# Fitting a minibinder to a DUF4911 domain-containing protein

The binder covered a surface running from a helix near the target's N terminus, across strands and loops, to its C-terminal end, with charged side chains scattered among hydrophobic ones. The target was a DUF4911 domain-containing protein from Aquificota, and the binder a helical minibinder of 94 residues. Nothing was measured experimentally; all structures and outcomes are computational predictions.

Target sequence: MLDDDLLERLSHPPRKSVNLMVKVDPSKLNFISMVVDGHGRIALPRTRSGKQGILDFLTSPDFVDDLYLILDDIKKNYDPTLEIVKDLGDNWLEAVT

Starting binder: MLSVEEAAERVANLDLNDLDVFIEIAEQLAELAEKEAEEDPENADEYRKIAKQARVLAEDAREALFKGSPNENLVDILKGHLSEVAYAFLKLQQ

Structure prediction before any mutation:
């Protein structure tokens, strides 16, 4: 009973684990990371590969739509090569390997 | 020190908007997962994955704390991710 209750409580908050893997022009990665980081702290950027231009953006379901808008603006106005490679969502733990 | 269930209980009860507490718990989970990996060769790769995830989140929290005071949004994001790590750890032990 305790394990069932604890498991439910760990999953009870709205699914908060959203992790977008995004590919950008490597030479523009630091600026893109800074721009997203500066927009109301709605996502936490993490560099997965600086050489390949791979960023993770940690966010939540409450903020993911705003994150998509910011990334679309960056694609249109700064880095046309920007691509959202994978929406890991709840499965980001399995993707770490 | 703490058991996996005790560490997971602390994650579930994170009501604090304090990344220092988050970091402490994430590191405890990582240490526990590494210990389990050594004691359970059959699931060692899964436990090492859990440990790596917990350490990544702890480092993310440290960077956020270093950059300045986190807001409620950032803590909420990190709590959600750590809750998923704790959930996966408990499920692996069932």
């Amino acid at each position: 009973m305790l394990d069932d209750d604890l498991l439910e409580r760990l999953s009870h908050p709205p699914r908060k684990s959203v992790n977008l893997m995004v590919k950008v022009d490597p030479s523009k990665l630091n600026f893109i990371s800074m721009v997203v980081d500066g927009h109301g702290r709605i996502a936490l950027p993490r560099t997965r590969s600086g050489k390949q231009g791979i960023l993770d953006f940690l966010t939540s379901p409450d903020f993911v739509d705003d994150l998509y808008l910011i990334l679309d603006d960056i694609k249109k106005n700064y880095d046309p090569t920007l691509e959202i490679v994978k929406d890991l969502g709840d499965n980001w733990l399995e993707a770490v390997t | 020190m703490l058991s996996v269930e005790e560490a997971a209980e602390r994650v579930a009860n994170l009501d604090l908007n304090d990344l220092d507490v988050f970091i402490e718990i994430a590191e405890q989970l990582a240490e526990l997962a590494e210990k389990e990996a050594e004691e359970d060769p059959e699931n060692a790769d899964e436990y090492r994955k859990i440990a790596k995830q917990a350490r990544v989140l702890a480092e993310d929290a440290r960077e956020a704390l270093f950059k300045g005071s986190p807001n409620e949004n950032l803590v909420d994001i990190l709590k959600g991710h750590l809750s998923e790590v704790a959930y996966a750890f408990l499920k692996l032990q069932q």

At the start, binder helix 1 lay against target R9 and L10. Helix 3 crossed target R46, W92 and L93, while helix 4 ran from target F63 past L58 and S17 to L7. Each round made replacements in the best design so far, and only improvements were carried forward.

## Round 1: Q53I and D76Y

Versus the starting design, the Q53I and D76Y variant was predicted to bind about equally well. On binder helix 3, I53 kept glutamine's contacts with target W92 and L93 and added V96. On helix 4, Y76 traded a salt bridge with target K16 for a hydrogen bond to D62 and packing against P13, S60, D62 and F63. Gains and losses may have cancelled, and neither replacement was kept.

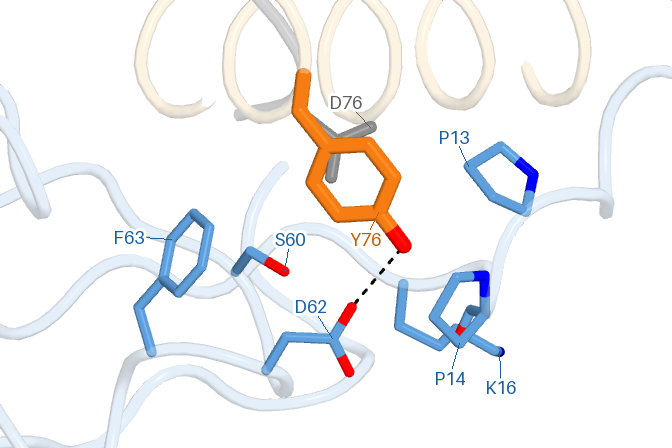
D76Y near target K16, D62 and F63, with the old side chain gray, the new one orange and target residues blue. In every panel, a dashed line is a polar contact in that particular model; the text counts only contacts that most of the models share.

## Round 2: V56Y and A88I

Against the starting design, V56Y and A88I left predicted binding essentially unchanged. Binder Y56 rested on target R46, as valine had. I88 gave helix 4 new hydrophobic contact with target W92 and L93, but losses elsewhere, including binder N13's hydrogen bond to target R9, may have offset it. The starting design stayed.

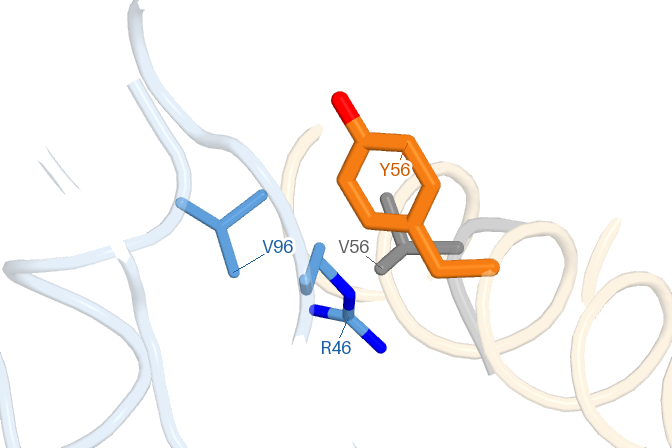
V56Y beside target R46 and V96.

## Round 3: E5A and L74S

Following E5A and L74S, the binder was expected to hold the target about as tightly as before. Alanine removed a helix 1 negative charge close to target D3, and the smaller serine on helix 4 still touched target L44. Any relief of charge repulsion brought no net benefit, so both were dropped.

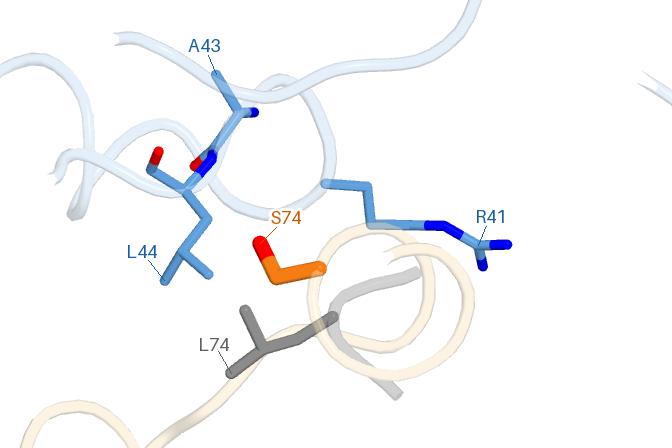
L74S with target R41, A43 and L44.

## Round 4: K49W and G80Q

The verdict on K49W with G80Q was worse predicted binding. On binder helix 3, K49 had leaned on target E94, while G80 on helix 4 only grazed target S17. Both replacements added bulk, but the variant could not be placed reliably, so contacts cannot explain the loss. It was set aside.

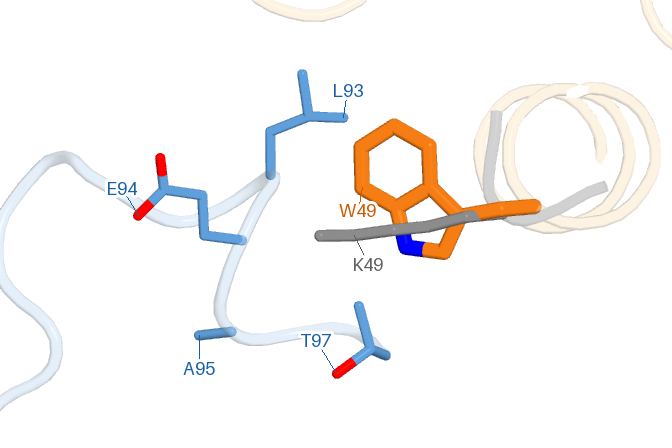
K49W near target L93, E94 and T97.

## Round 5: E46L and V56L

Versus the starting design, the E46L and V56L variant was predicted to bind better. Both sat on binder helix 3. Position 46 made no lasting target contact before or after, and L56 lay against target R46 as valine had. Leucine favors a helix more than valine does, which may have helped, but the contacts did not explain the gain. Both were carried forward.

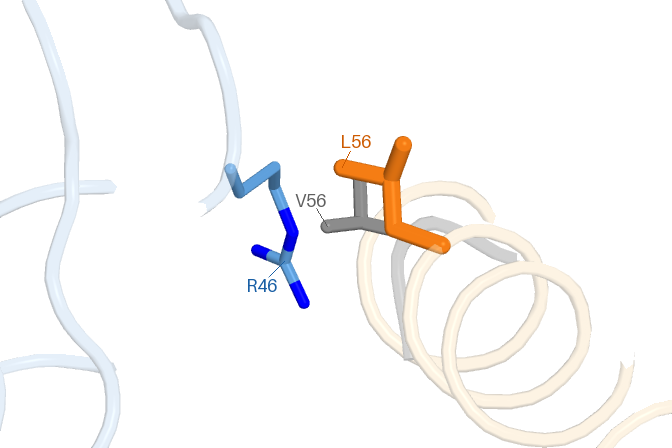
V56L beside target R46.

## Round 6: E5N and H81T

Against the best design so far, E5N and H81T were predicted to make a poorer binder. In the middle of binder helix 4, H81 had nestled among target S17, L58, T59 and W92 and hydrogen-bonded to the V18 backbone. Threonine reached only S17, through a hydrogen bond, and W92. Binder N5 merely brushed target D3 and L6. Losing the histidine ring was a plausible cause, though not isolated, and the pair was discarded.

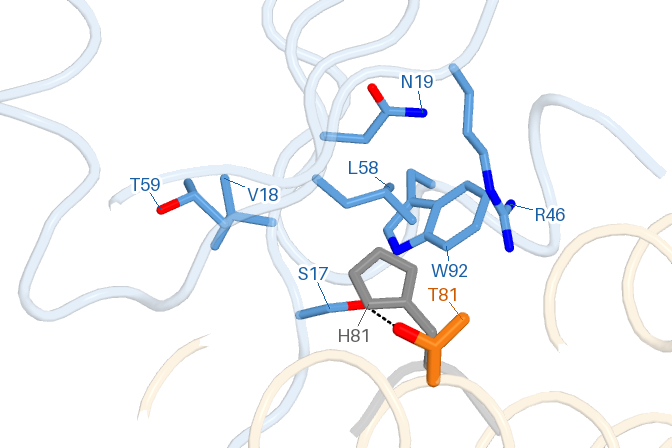
H81T among target S17, V18, L58, T59 and W92.

## Round 7: H81V and A86Y

Following H81V and A86Y, the binder was expected to bind less tightly. Binder V81 still met target L58 and W92, but its side chain could not hydrogen-bond to V18. Further along helix 4, Y86 lost alanine's contact with target L10. Either loss could have mattered, and neither replacement survived.

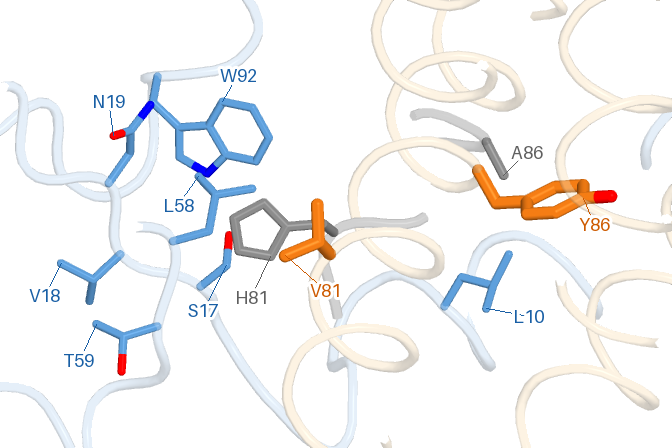
H81V and A86Y with target L10, V18, L58 and W92.

## Round 8: I77R and E84A

For the I77R and E84A variant, the prediction was far worse binding. Binder I77 had fitted against target I42, L58, T59 and F63, whereas E84, also on helix 4, made only glancing contacts. No dependable bound arrangement emerged. Putting a charge into a largely hydrophobic patch may have been costly, though E84A could have contributed. Both were dropped.

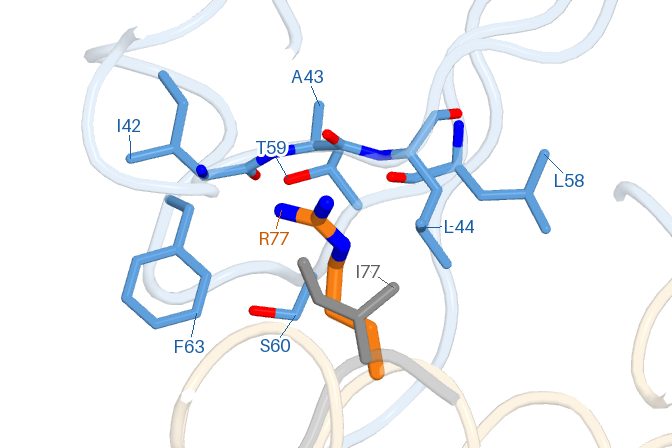
I77R laid onto the earlier design's pose, near target I42, L58, T59 and F63.

## Round 9: L78Y and H81N

Versus the best design so far, L78Y with H81N was predicted to bind far worse. On binder helix 4, L78 had only skimmed target L44, while H81 had been closely surrounded by target residues. The variant's placement was too uncertain to interpret, and it was rejected. Every replacement of H81 so far had accompanied a decline, though always alongside another change.

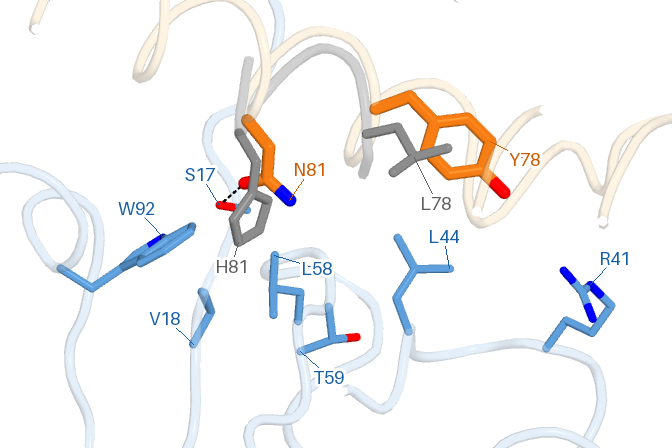
H81N and L78Y near target S17, L44, L58 and W92.

## Round 10: E84D

Against the best design so far, E84D alone was predicted to make a better binder. Glutamate had only brushed target S17, D90, W92 and L93. Aspartate, with the same charge but one methylene fewer, settled against target K16 and S17 and hydrogen-bonded to both the backbone and side chain of S17. Its shorter reach apparently suited this loop. The binder also shifted, bringing its L46 and K49 onto target L93 and breaking the salt bridge from its E9 to target R9. E84D was kept.

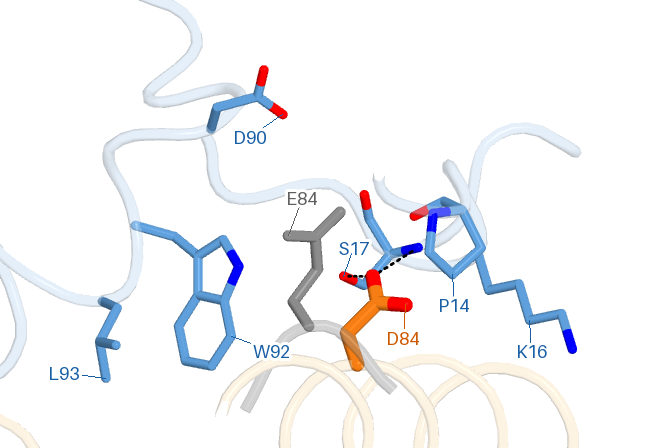
E84D with target K16, S17, D90 and W92.

## Round 11: Q53E and Y87W

Following Q53E and Y87W, the binder was expected to bind more tightly. Binder E53 turned glutamine's hydrogen bond with target R46 into a salt bridge, keeping contact with W92 but leaving V96. On helix 4, tryptophan's larger ring covered target L10 and S11 as well as P13, which tyrosine had already reached. Charge pairing, broader packing or both may have helped, and the two were carried forward.

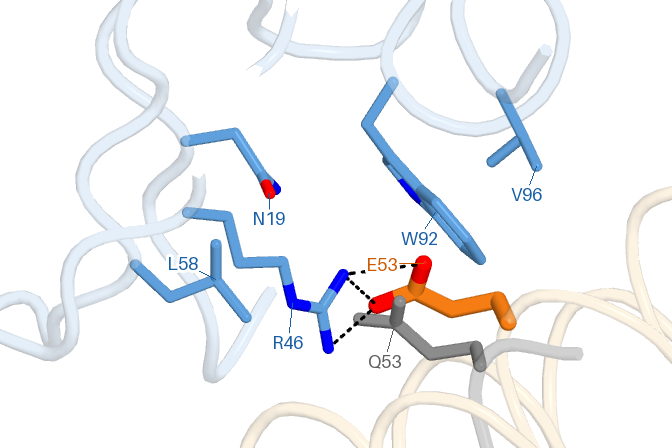
Q53E beside target R46, W92 and V96.

## Round 12: V21T

The news on V21T was worse predicted binding. Neither side chain at this binder helix 2 position made lasting contact with the target, so the interface offered no explanation. A polar hydroxyl might have disturbed the binder's own packing. Valine stayed.

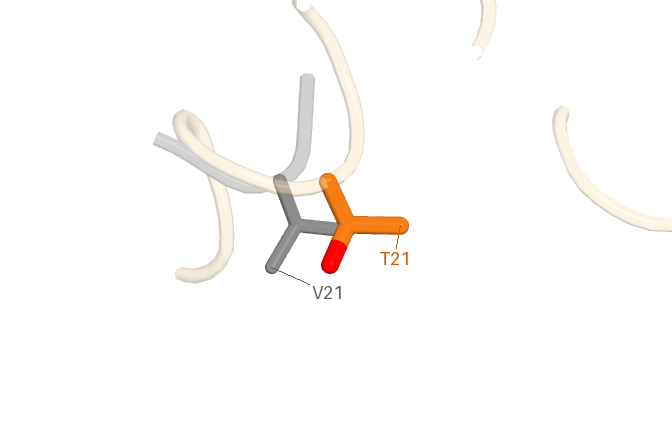
V21T, with no target residue close enough to be drawn.

## Round 13: D84Q and W87D

Versus the best design so far, the D84Q and W87D variant was predicted to bind far worse. Binder Q84 hydrogen-bonded to the target R15 backbone but gave up aspartate's bonds to K16 and S17. Binder D87 touched only target P14, abandoning L10, S11 and P13, and the binder shifted. Helix 4 had probably lost polar and hydrophobic anchoring together. Neither was kept.

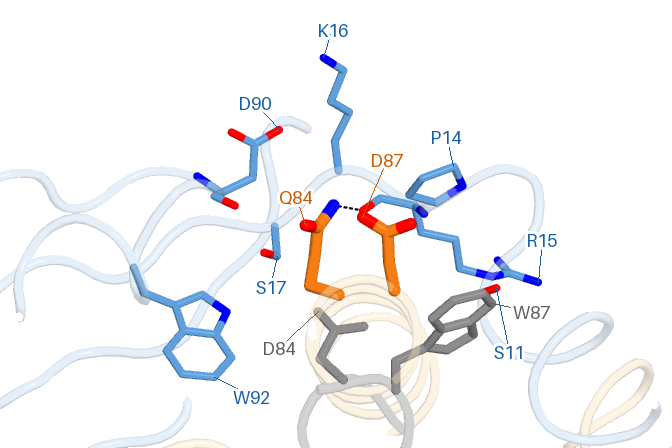
D84Q and W87D near target S11, P14, R15, K16 and S17.

## Round 14: K49L and D76F

Against the best design so far, K49L and D76F were predicted to weaken binding. Binder K49 had stretched along target L93, E94 and V96, hydrogen-bonding to the E94 and V96 backbones. Leucine, lacking the amino group, held none of these, and neighboring helix 3 contacts also vanished. Binder F76 gained packing against target S60, D62 and F63, apparently without making up the difference. Both were discarded.

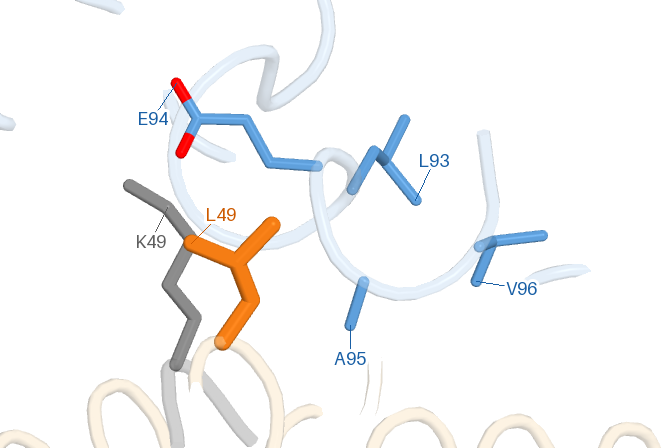
K49L beside target L93, E94 and V96.

## Round 15: E9L and N71R

Following E9L and N71R, the binder was expected to bind less tightly. Position 9 on binder helix 1 had no stable target contact either way. In the loop before helix 4, R71 left target R41 to touch G40 and hydrogen-bond to its backbone. Added positive charge near R41 may have been unfavorable, but the contacts did not settle the cause. The pair was dropped.

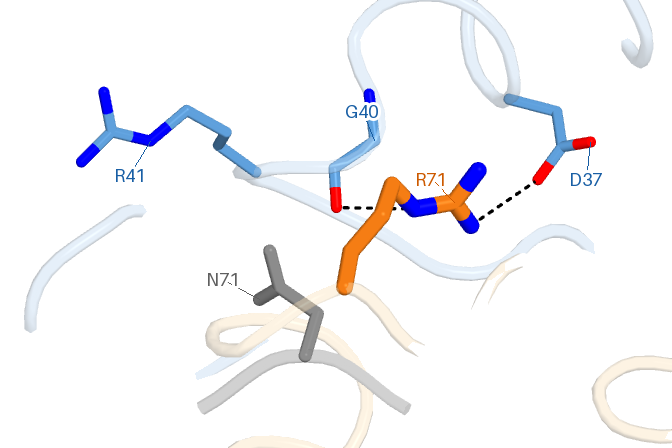
N71R with target D37, G40 and R41.

## Round 16: L65I and D76E

As for the L65I and D76E variant, it was predicted to bind better. Where binder D76 had only grazed target F63, the longer glutamate hydrogen-bonded to S60 and lay against S60, D62 and F63, despite D62's like charge. Binder K67 also regained a salt bridge with target D37. Position 65 on helix 3 made no lasting target contact, although an indirect contribution could not be excluded. Both were kept.

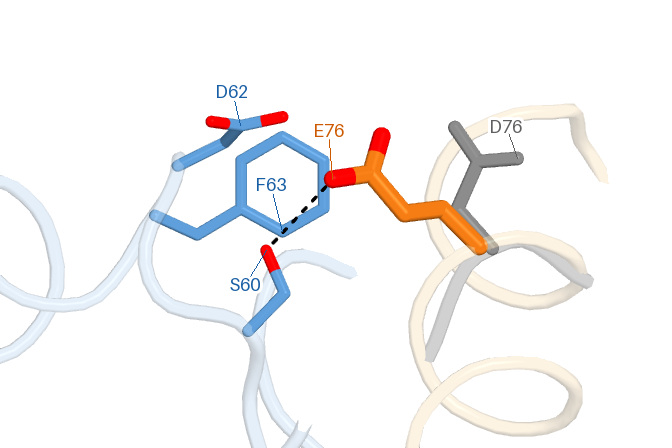
D76E beside target S60, D62 and F63.

## Round 17: I50M and S69K

Versus the best design so far, I50M with S69K was predicted to bind about equally well. On binder helix 3, M50 loosened isoleucine's contact with target L93, and loop residue K69 lost serine's faint contact with target R41. New contacts, including a hydrogen bond from binder H81 to target N19, may have compensated. Neither was adopted.

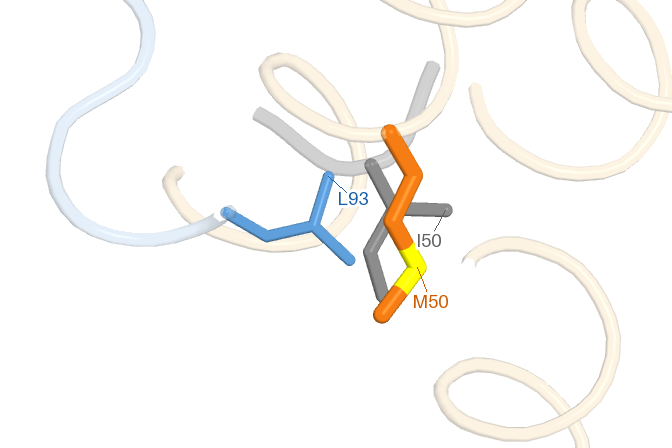
I50M beside target L93.

## Round 18: E53Y and N73L

Against the best design so far, E53Y and N73L were predicted to make a far poorer binder. Binder Y53 touched target W92 and V96 but forfeited the salt bridge to R46. On helix 4, L73 stayed against target F63 but lost asparagine's hydrogen bond to the G40 backbone. Packing apparently could not substitute for these polar interactions, though their separate importance remained unknown. Both were rejected.

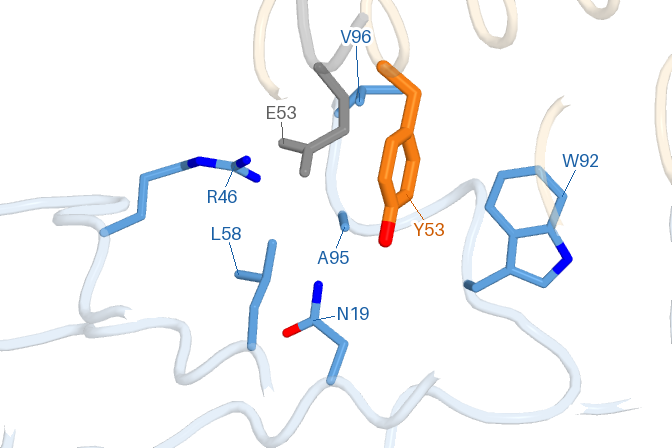
E53Y near target R46, W92 and V96.

## The final design

The best design came from round 16, carrying E46L, Q53E, V56L, L65I, D76E, E84D and Y87W. It was predicted to bind far better than the start, with a confidently modelled interface.

Final binder: MLSVEEAAERVANLDLNDLDVFIEIAEQLAELAEKEAEEDPENADLYRKIAKEARLLAEDAREAIFKGSPNENLVEILKGHLSDVAWAFLKLQQ

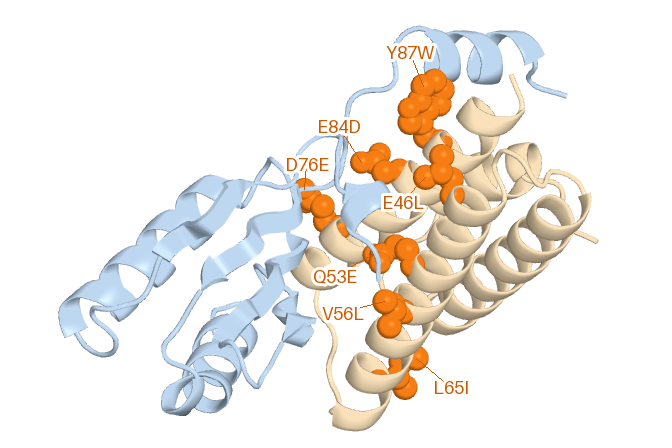
The whole final complex, with the target pale blue, the binder pale orange and side chains that differ from the start as orange spheres.

## What this target wants from a binder

On binder helix 4, the predictions favored hydrophobic I77 against target I42, L58 and F63, and H81 for both packing and backbone hydrogen bonding. They favored a short acid at binder position 84 facing target K16 and S17, the only gain traced to a single replacement. Paired replacements supported binder E76 reaching target S60, and the broad ring of binder W87 over target L10 and P13.

On binder helix 3, the favored design offered acidic E53 and D60 to target R46, with its L56 packed alongside and its K49 bonding to the target's C-terminal backbone. Binder N71 and N73 supplied amides for the target G40 backbone.

With the caution that most changes came in pairs, the predictions argued against charging binder position 77, replacing H81 or K49, removing D84 and W87 together, or trading the polar bonds of E53 and N73 for packing alone. Even away from the interface, they favored keeping valine over threonine at binder position 21.